# Side-chain replacements in a minibinder against a halobacterial thioredoxin

The target was the thiol reductase thioredoxin from Halobacteria.

Target sequence: MAVTIKDFYADWCGPCKSQEQILEELEAEYDGVEFERIDVDERQEIANEYQVRSLPTLIVENDEGIVDRFVGVTQADDLTDAFEKAQAGAEA

Starting binder sequence: PSIFDNFAREEAKGFDSEEAFAARMREQIAAVKDPELKRRLFARAMELMREYLAVRAGLIPPHNQ

The predicted pose of the binder on its target:
């Protein structure tokens, strides 16, 4: 399945910088996952659609919908588990 | 519209004075590229800090406590 991770961030969000670095390392390692960064100050409608209330927030989704939601800085191990679940399209 | 407010309210809890909070908030929003947005975010943060201090001092009620 096609998998996207949406990273909701803002320039004023210090922890979002840490999250960005983690995602950059994962992007170099993972094929088949699309990494999108969404500036909540520029794209408020998208943040509202996903009900984002705090930052950073990561949404992992596939063609069937949202697979996982993470609030706060999330480490690579949790993200790779979510990518694999989303790529398989099955509950663990 | 409430994402920044949640952030600013949590930051306010770490401070006892508007001056210290203002200095920290200026650091936090320094990377914001749009000057008008930066000014609005700072003004909003100071409103929320004043509200926090007033609630803590017992001058106005908190939302639920």
């Amino acid at each position: 399945m096609a998998v996207t991770i949406k990273d909701f961030y803002a320039d004023w969000c210090g922890p979002c910088k840490s999250q960005e670095q983690i995602l950059e390392e994962l992007e170099a390692e993972y094929d088949g996952v699309e990494f999108e960064r969404i500036d909540v100050d520029e794209r408020q409608e998208i943040a509202n659609e996903y009900q984002v209330r705090s930052l950073p927030t990561l949404i992992v989704e596939n063609d069937e919908g949202i697979v996982d939601r993470f609030v706060g800085v999330t480490q690579a191990d949790d993200l790779t588990d979510a990518f694999e679940k989303a790529q398989a399209g099955a509950e663990a | 519209p409430s994402i920044f407010d949640n952030f600013a309210r949590e930051e306010a809890k770490g401070f006892d004075s508007e001056e210290a909070f203002a200095a920290r908030m200026r650091e936090q929003i320094a990377a914001v590229k749009d000057p008008e947005l930066k000014r609005r975010l700072f003004a909003r943060a100071m409103e929320l800090m004043r509200e926090y201090l007033a609630v803590r001092a017992g001058l106005i009620p908190p939302h639920n406590q």

All structures and changes in binding were predicted computationally, and none was confirmed by measurement.

## 1. P1Q/Q28N

The predicted effect of P1Q/Q28N on binding was favorable, and this variant became the incumbent. In binder helix 2, Q28 had only grazed target D11 and W12, whereas the shorter N28 lay against target G14 and hydrogen-bonded to its backbone. Binder F7 also gained contact with target C13 and P15. Position 1 made no steady contact in either form, so N28 was the likelier cause, although it was not tested alone.

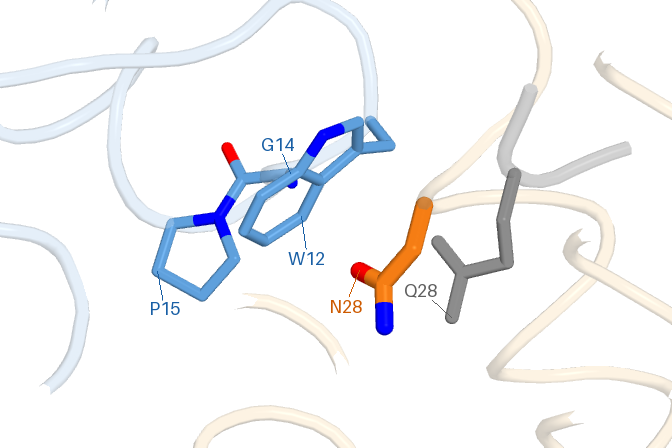
Q28N beside target W12, G14 and P15, with the old side chain in gray, the new one in orange and target residues in blue. Only one of the repeated predictions is pictured each time, with dashes for its possible hydrogen bonds; only those that persist from model to model count as bonds in the text.

## 2. F7L

Introducing F7L sharply lowered predicted affinity, and the incumbent was kept. In binder helix 1, F7 had rested against target W12, C13 and P15, but with leucine no reliable binding pose was obtained. Since leucine is also hydrophobic, this patch probably favored the size and flat face of the aromatic ring.

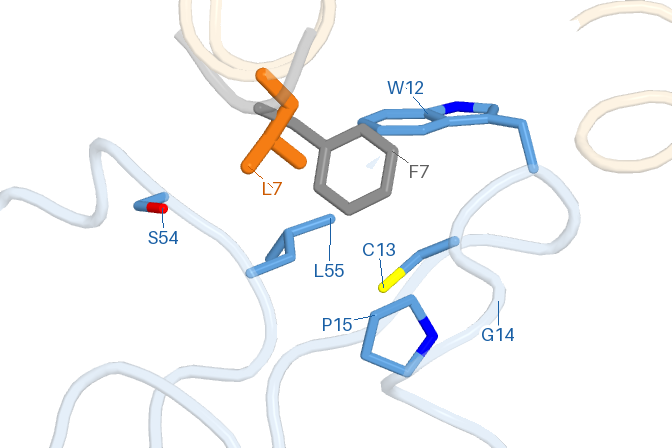
F7L beside target W12, C13, P15 and L55.

## 3. I3K/F7N

Variant I3K/F7N showed a large computed loss in affinity and was discarded. In helix 1, binder I3 had nestled among target W12, V40, R53, S54 and L55. The variant could not be placed with confidence, plausibly because charged and polar groups are costly to bury against nonpolar side chains. The two replacements' contributions could not be separated.

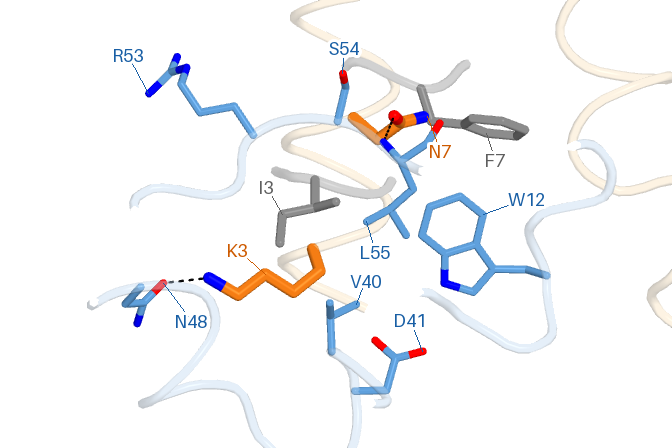
I3K/F7N with target W12, V40, R53, S54 and L55.

## 4. Q1D/A31L

With Q1D/A31L, the binder was expected to bind about equally well, and neither replacement was carried forward. Binder position 1 still lacked a steady contact, and loop residue L31, like alanine, only brushed target D11 and K17. Those charged neighbors presumably offered leucine little to pack against. Binder I3 gained contact with target V52, without evident benefit.

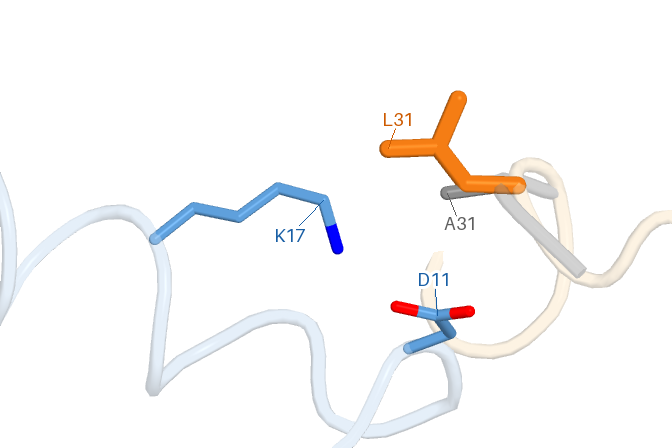
A31L near target D11 and K17.

## 5. F4Y/I29M

The modelled effect of F4Y/I29M on binding was favorable, and both replacements entered the incumbent. Binder Y4, in helix 1, lay against target W12 as phenylalanine had, while M29, in helix 2, touched W12 more lightly than isoleucine had. Binder I3 picked up target V52, but it had also done so in the neutral variant 4. The contacts thus neither explained the gain nor singled out either replacement.

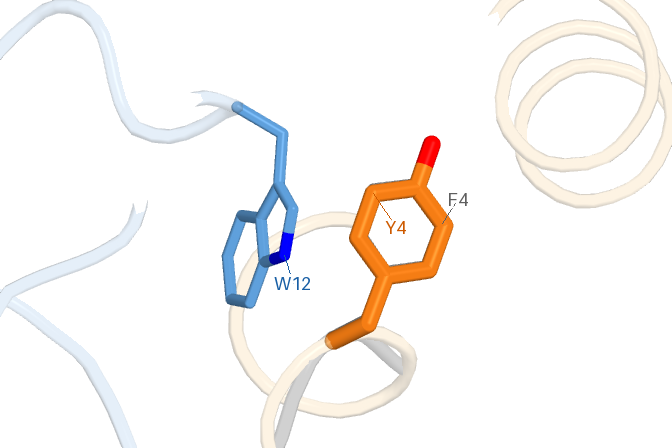
F4Y beside target W12.

## 6. N28Y/A31Y

Introducing N28Y/A31Y greatly reduced predicted affinity, so the incumbent stood. Binder N28 had contacted target G14 and shared a backbone-to-backbone hydrogen bond with it, whereas Y28 leaned on target W12. Binder Y31 packed against target D11 and K17, but binder F7 lost target P15. The two large rings may have made their contacts at the expense of a close fit around G14 and P15.

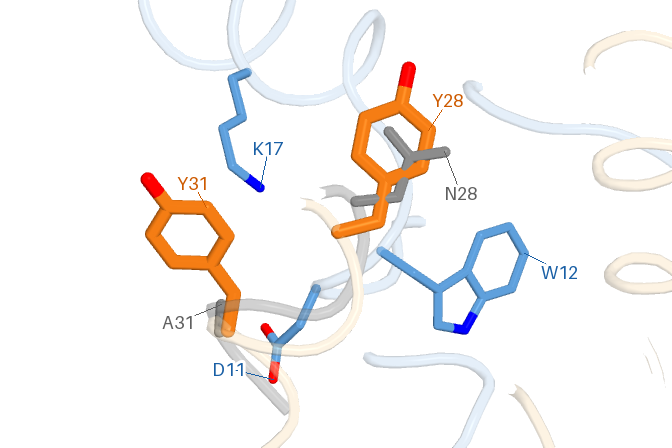
N28Y/A31Y with target D11, W12 and K17, the old binder superimposed on the new pose.

## 7. L41F

Variant L41F gave a predicted loss in affinity and was not retained. Both leucine and phenylalanine at this position in binder helix 3 packed against target W12, so the contacts did not account for the difference. The larger, stiffer ring may have fitted the available space less well.

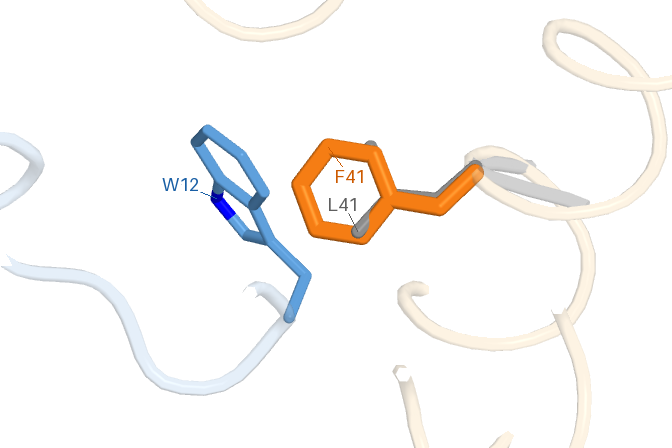
L41F beside target W12.

## 8. I3S/Y4W

With I3S/Y4W, the binder was expected to bind far worse, and the pair was dropped. Binder I3 had spanned target W12, V40 and V52 through L55, and binder Y4 had adjoined W12, but the variant had no dependable pose. Serine removed much of the nonpolar bulk at position 3, a likely cause consistent with variant 3, although crowding by W4 could not be excluded.

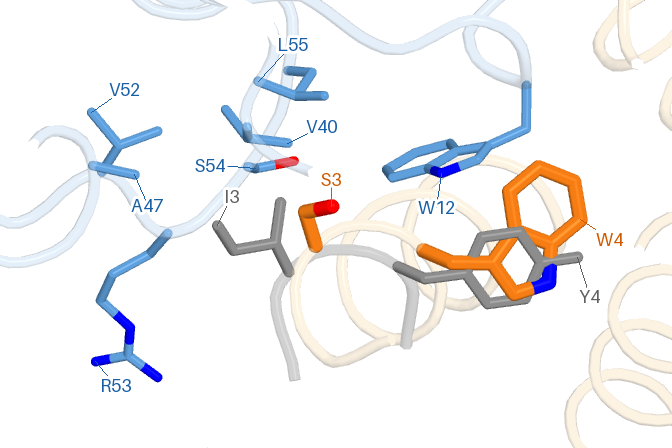
I3S/Y4W superimposed on the earlier design's pose, with target W12, V40 and V52 through L55.

## 9. L37R

The computed effect of L37R on binding was favorable, making this variant the incumbent. In the previous incumbent, L37 in binder helix 3 had no persistent target contact. R37 formed salt bridges with target D11 and D41. Its long, positively charged side chain appeared well suited to reaching both acidic loop residues.

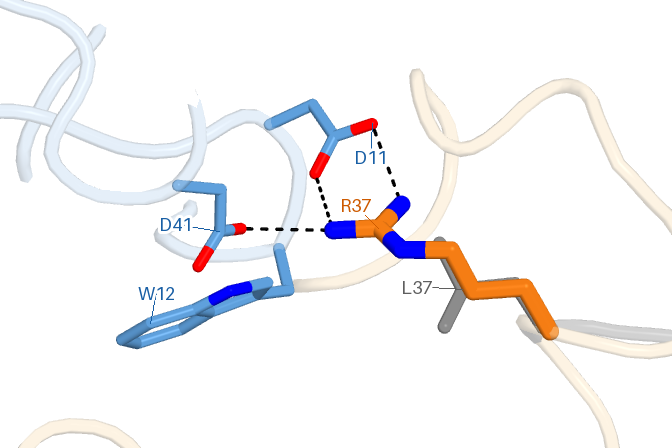
L37R with target D11, W12 and D41.

## 10. R37H

Introducing R37H lowered predicted affinity, and arginine was retained. Binder H37 made no steady target contact, so the salt bridges to target D11 and D41 disappeared. Binder I3 and M29 also lost contact with target W12. Histidine is shorter than arginine and mostly uncharged at neutral pH, which suggested that reach, charge or both mattered here.

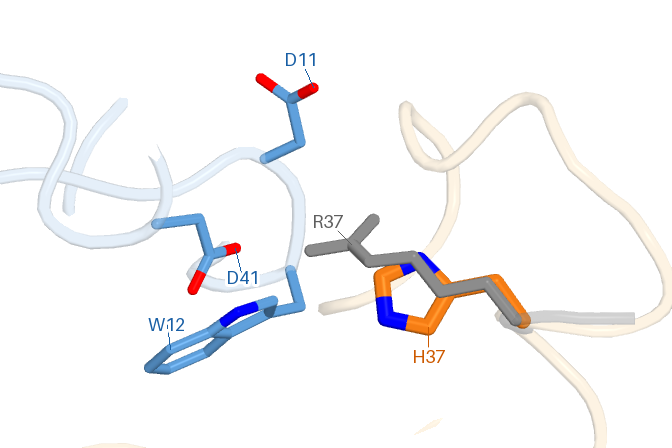
R37H with target D11, W12 and D41.

## 11. Y4F/F7L

Variant Y4F/F7L showed a large modelled loss in affinity and was set aside. Binder position 4 stayed against target W12. Binder L7 kept target W12 and C13 but exchanged P15 for L55. Because F7L alone had been strongly unfavorable in variant 2, loss of the ring beside P15 was the likelier cause, though the reversion at position 4 may have contributed.

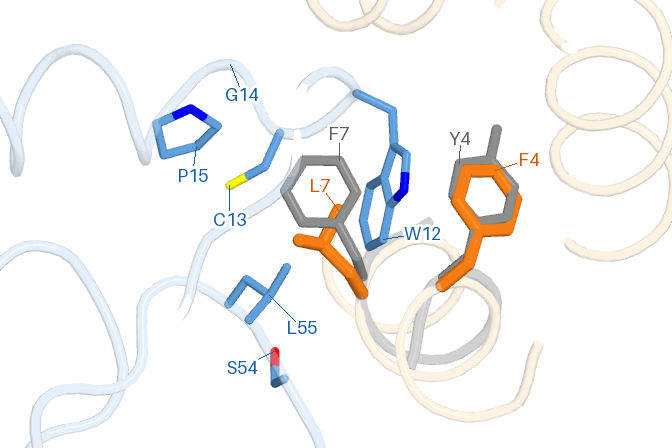
Y4F/F7L with target W12, C13, P15 and L55.

## 12. A31D/I60H

With A31D/I60H, the binder was predicted to bind about as well as the incumbent, which stayed unchanged. Binder A31 had only skimmed target D11, whereas D31 lay against target K17 and formed a salt bridge with it. Binder loop position 60 had no steady contact before or after. The new charge pair brought no evident gain, perhaps because it only repaid the cost of displacing water.

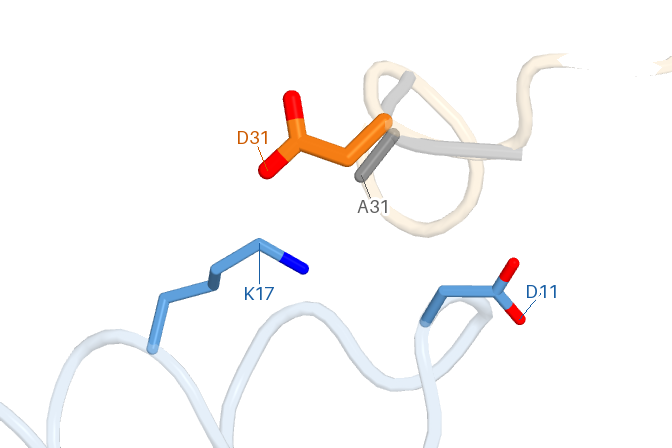
A31D near target D11 and K17.

## 13. N28L/R37V

The predicted effect of N28L/R37V on binding was strongly unfavorable, and neither replacement was kept. Binder L28 left target G14 and only grazed W12, while V37 lost the salt bridges to target D11 and D41. In binder helix 1, I3 lost target S54, N6 lost its hydrogen bond to target R53, and F7 lost target C13. Removing two polar side chains together apparently loosened the wider interface.

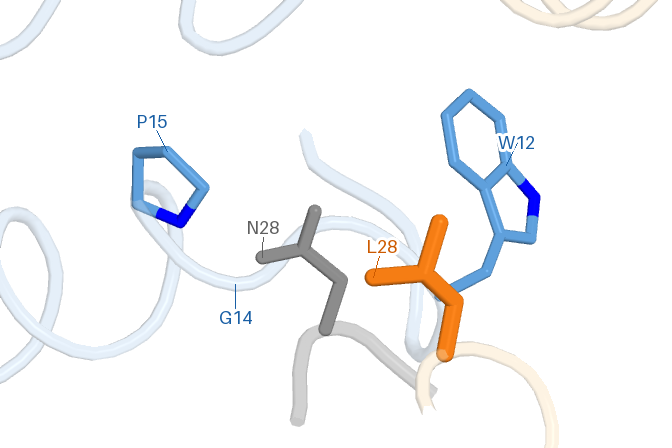
N28L beside target W12, G14 and P15.

## 14. N6K/N28Y

Introducing N6K/N28Y steeply lowered computed affinity, leaving the incumbent in place. In helix 1, binder N6 had hydrogen-bonded to the backbone of target R53, whereas K6 bonded to target N48. Binder Y28 packed against target C13 and P15 and hydrogen-bonded to the backbones of G14 and L55.

The pose shifted: binder F7 and E11 engaged target S54, and binder I3 met target Q44 while losing W12, V52 and R53. The new contacts seemingly did not compensate for displacing I3 and losing the bond to R53.

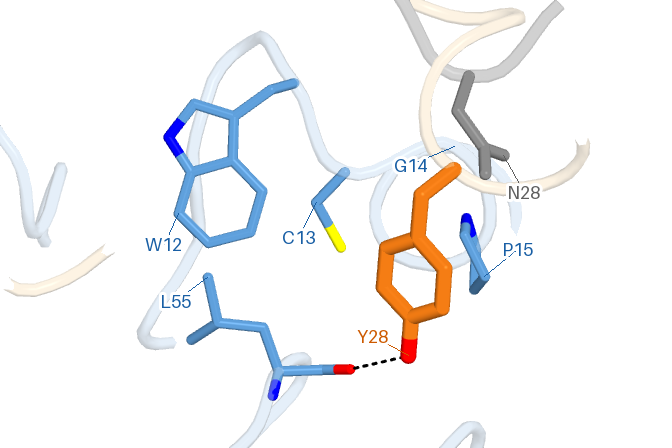
N28Y with target C13, G14, P15 and L55.

## 15. R24Y/R37Q

Variant R24Y/R37Q gave a predicted loss in affinity and was not adopted. Position 24, in binder helix 2, made only marginal contact with target P15 in either form. Neutral Q37 merely brushed target D41, where arginine had bridged D11 and D41. As in variant 10, the lost charge pairing was the likely explanation, although R24Y was not tested separately.

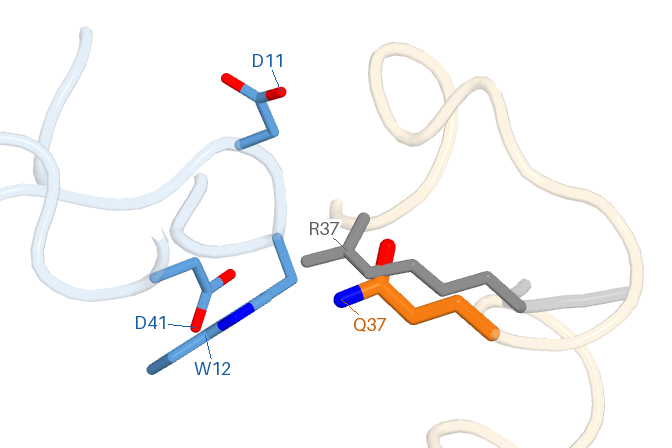
R37Q with target D11, W12 and D41.

## 16. N6F

With N6F, the binder was expected to bind far worse, and the incumbent was retained. The hydrogen bond from binder N6 to the backbone of target R53 had no counterpart, as the variant yielded no trustworthy pose. A phenylalanine side chain cannot make that bond, and its bulk may also have kept helix 1 from seating.

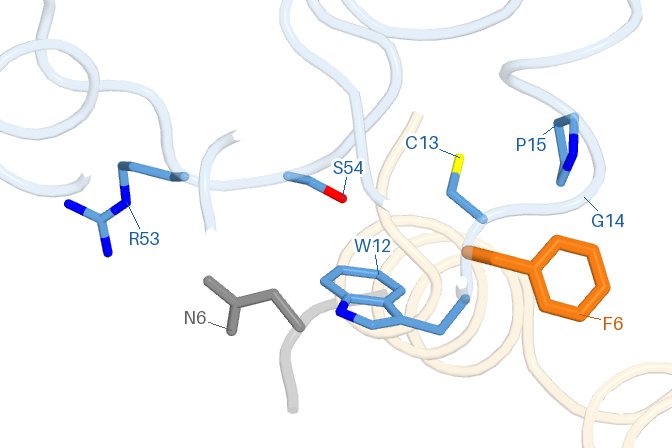
N6F superimposed on the earlier design's pose, with target W12, P15, R53 and S54.

## Final design and target preferences

The best design was variant 9, which carried P1Q/F4Y/Q28N/I29M/L37R. Its predicted binding was far better than that of the start, and its interface was modelled with confidence.

Final binder sequence: QSIYDNFAREEAKGFDSEEAFAARMRENMAAVKDPERKRRLFARAMELMREYLAVRAGLIPPHNQ

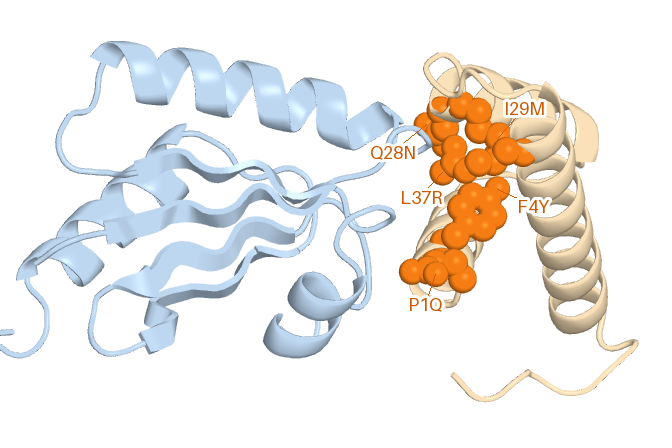
The final complex, with the target in pale blue, the binder in pale orange and side chains that differ from the start as orange spheres.

The predictions favored a binder that surrounded target W12 with nonpolar and aromatic side chains, here I3, Y4, F7, M29, V32 and L41. Isoleucine suited position 3, which also reached target V40 and V52 through L55. Phenylalanine was preferred over leucine at position 7, beside target C13 and P15, while the reverse held at position 41. Y4 and M29 were supported only as a pair.

Around this core, the predictions favored asparagine at binder position 6 for the backbone of target R53, and arginine at 37 for target D11 and D41. A small polar asparagine at 28, against target G14, also appeared preferable, though that position was never changed alone. Binder positions 1, 31 and 60 tolerated some replacements without predicted gain.

The changes to avoid were those that accompanied predicted losses: polar or charged residues at binder position 3, loss of the ring at 7, larger side chains at 6, 28 or 41, and shorter, neutral residues at 37.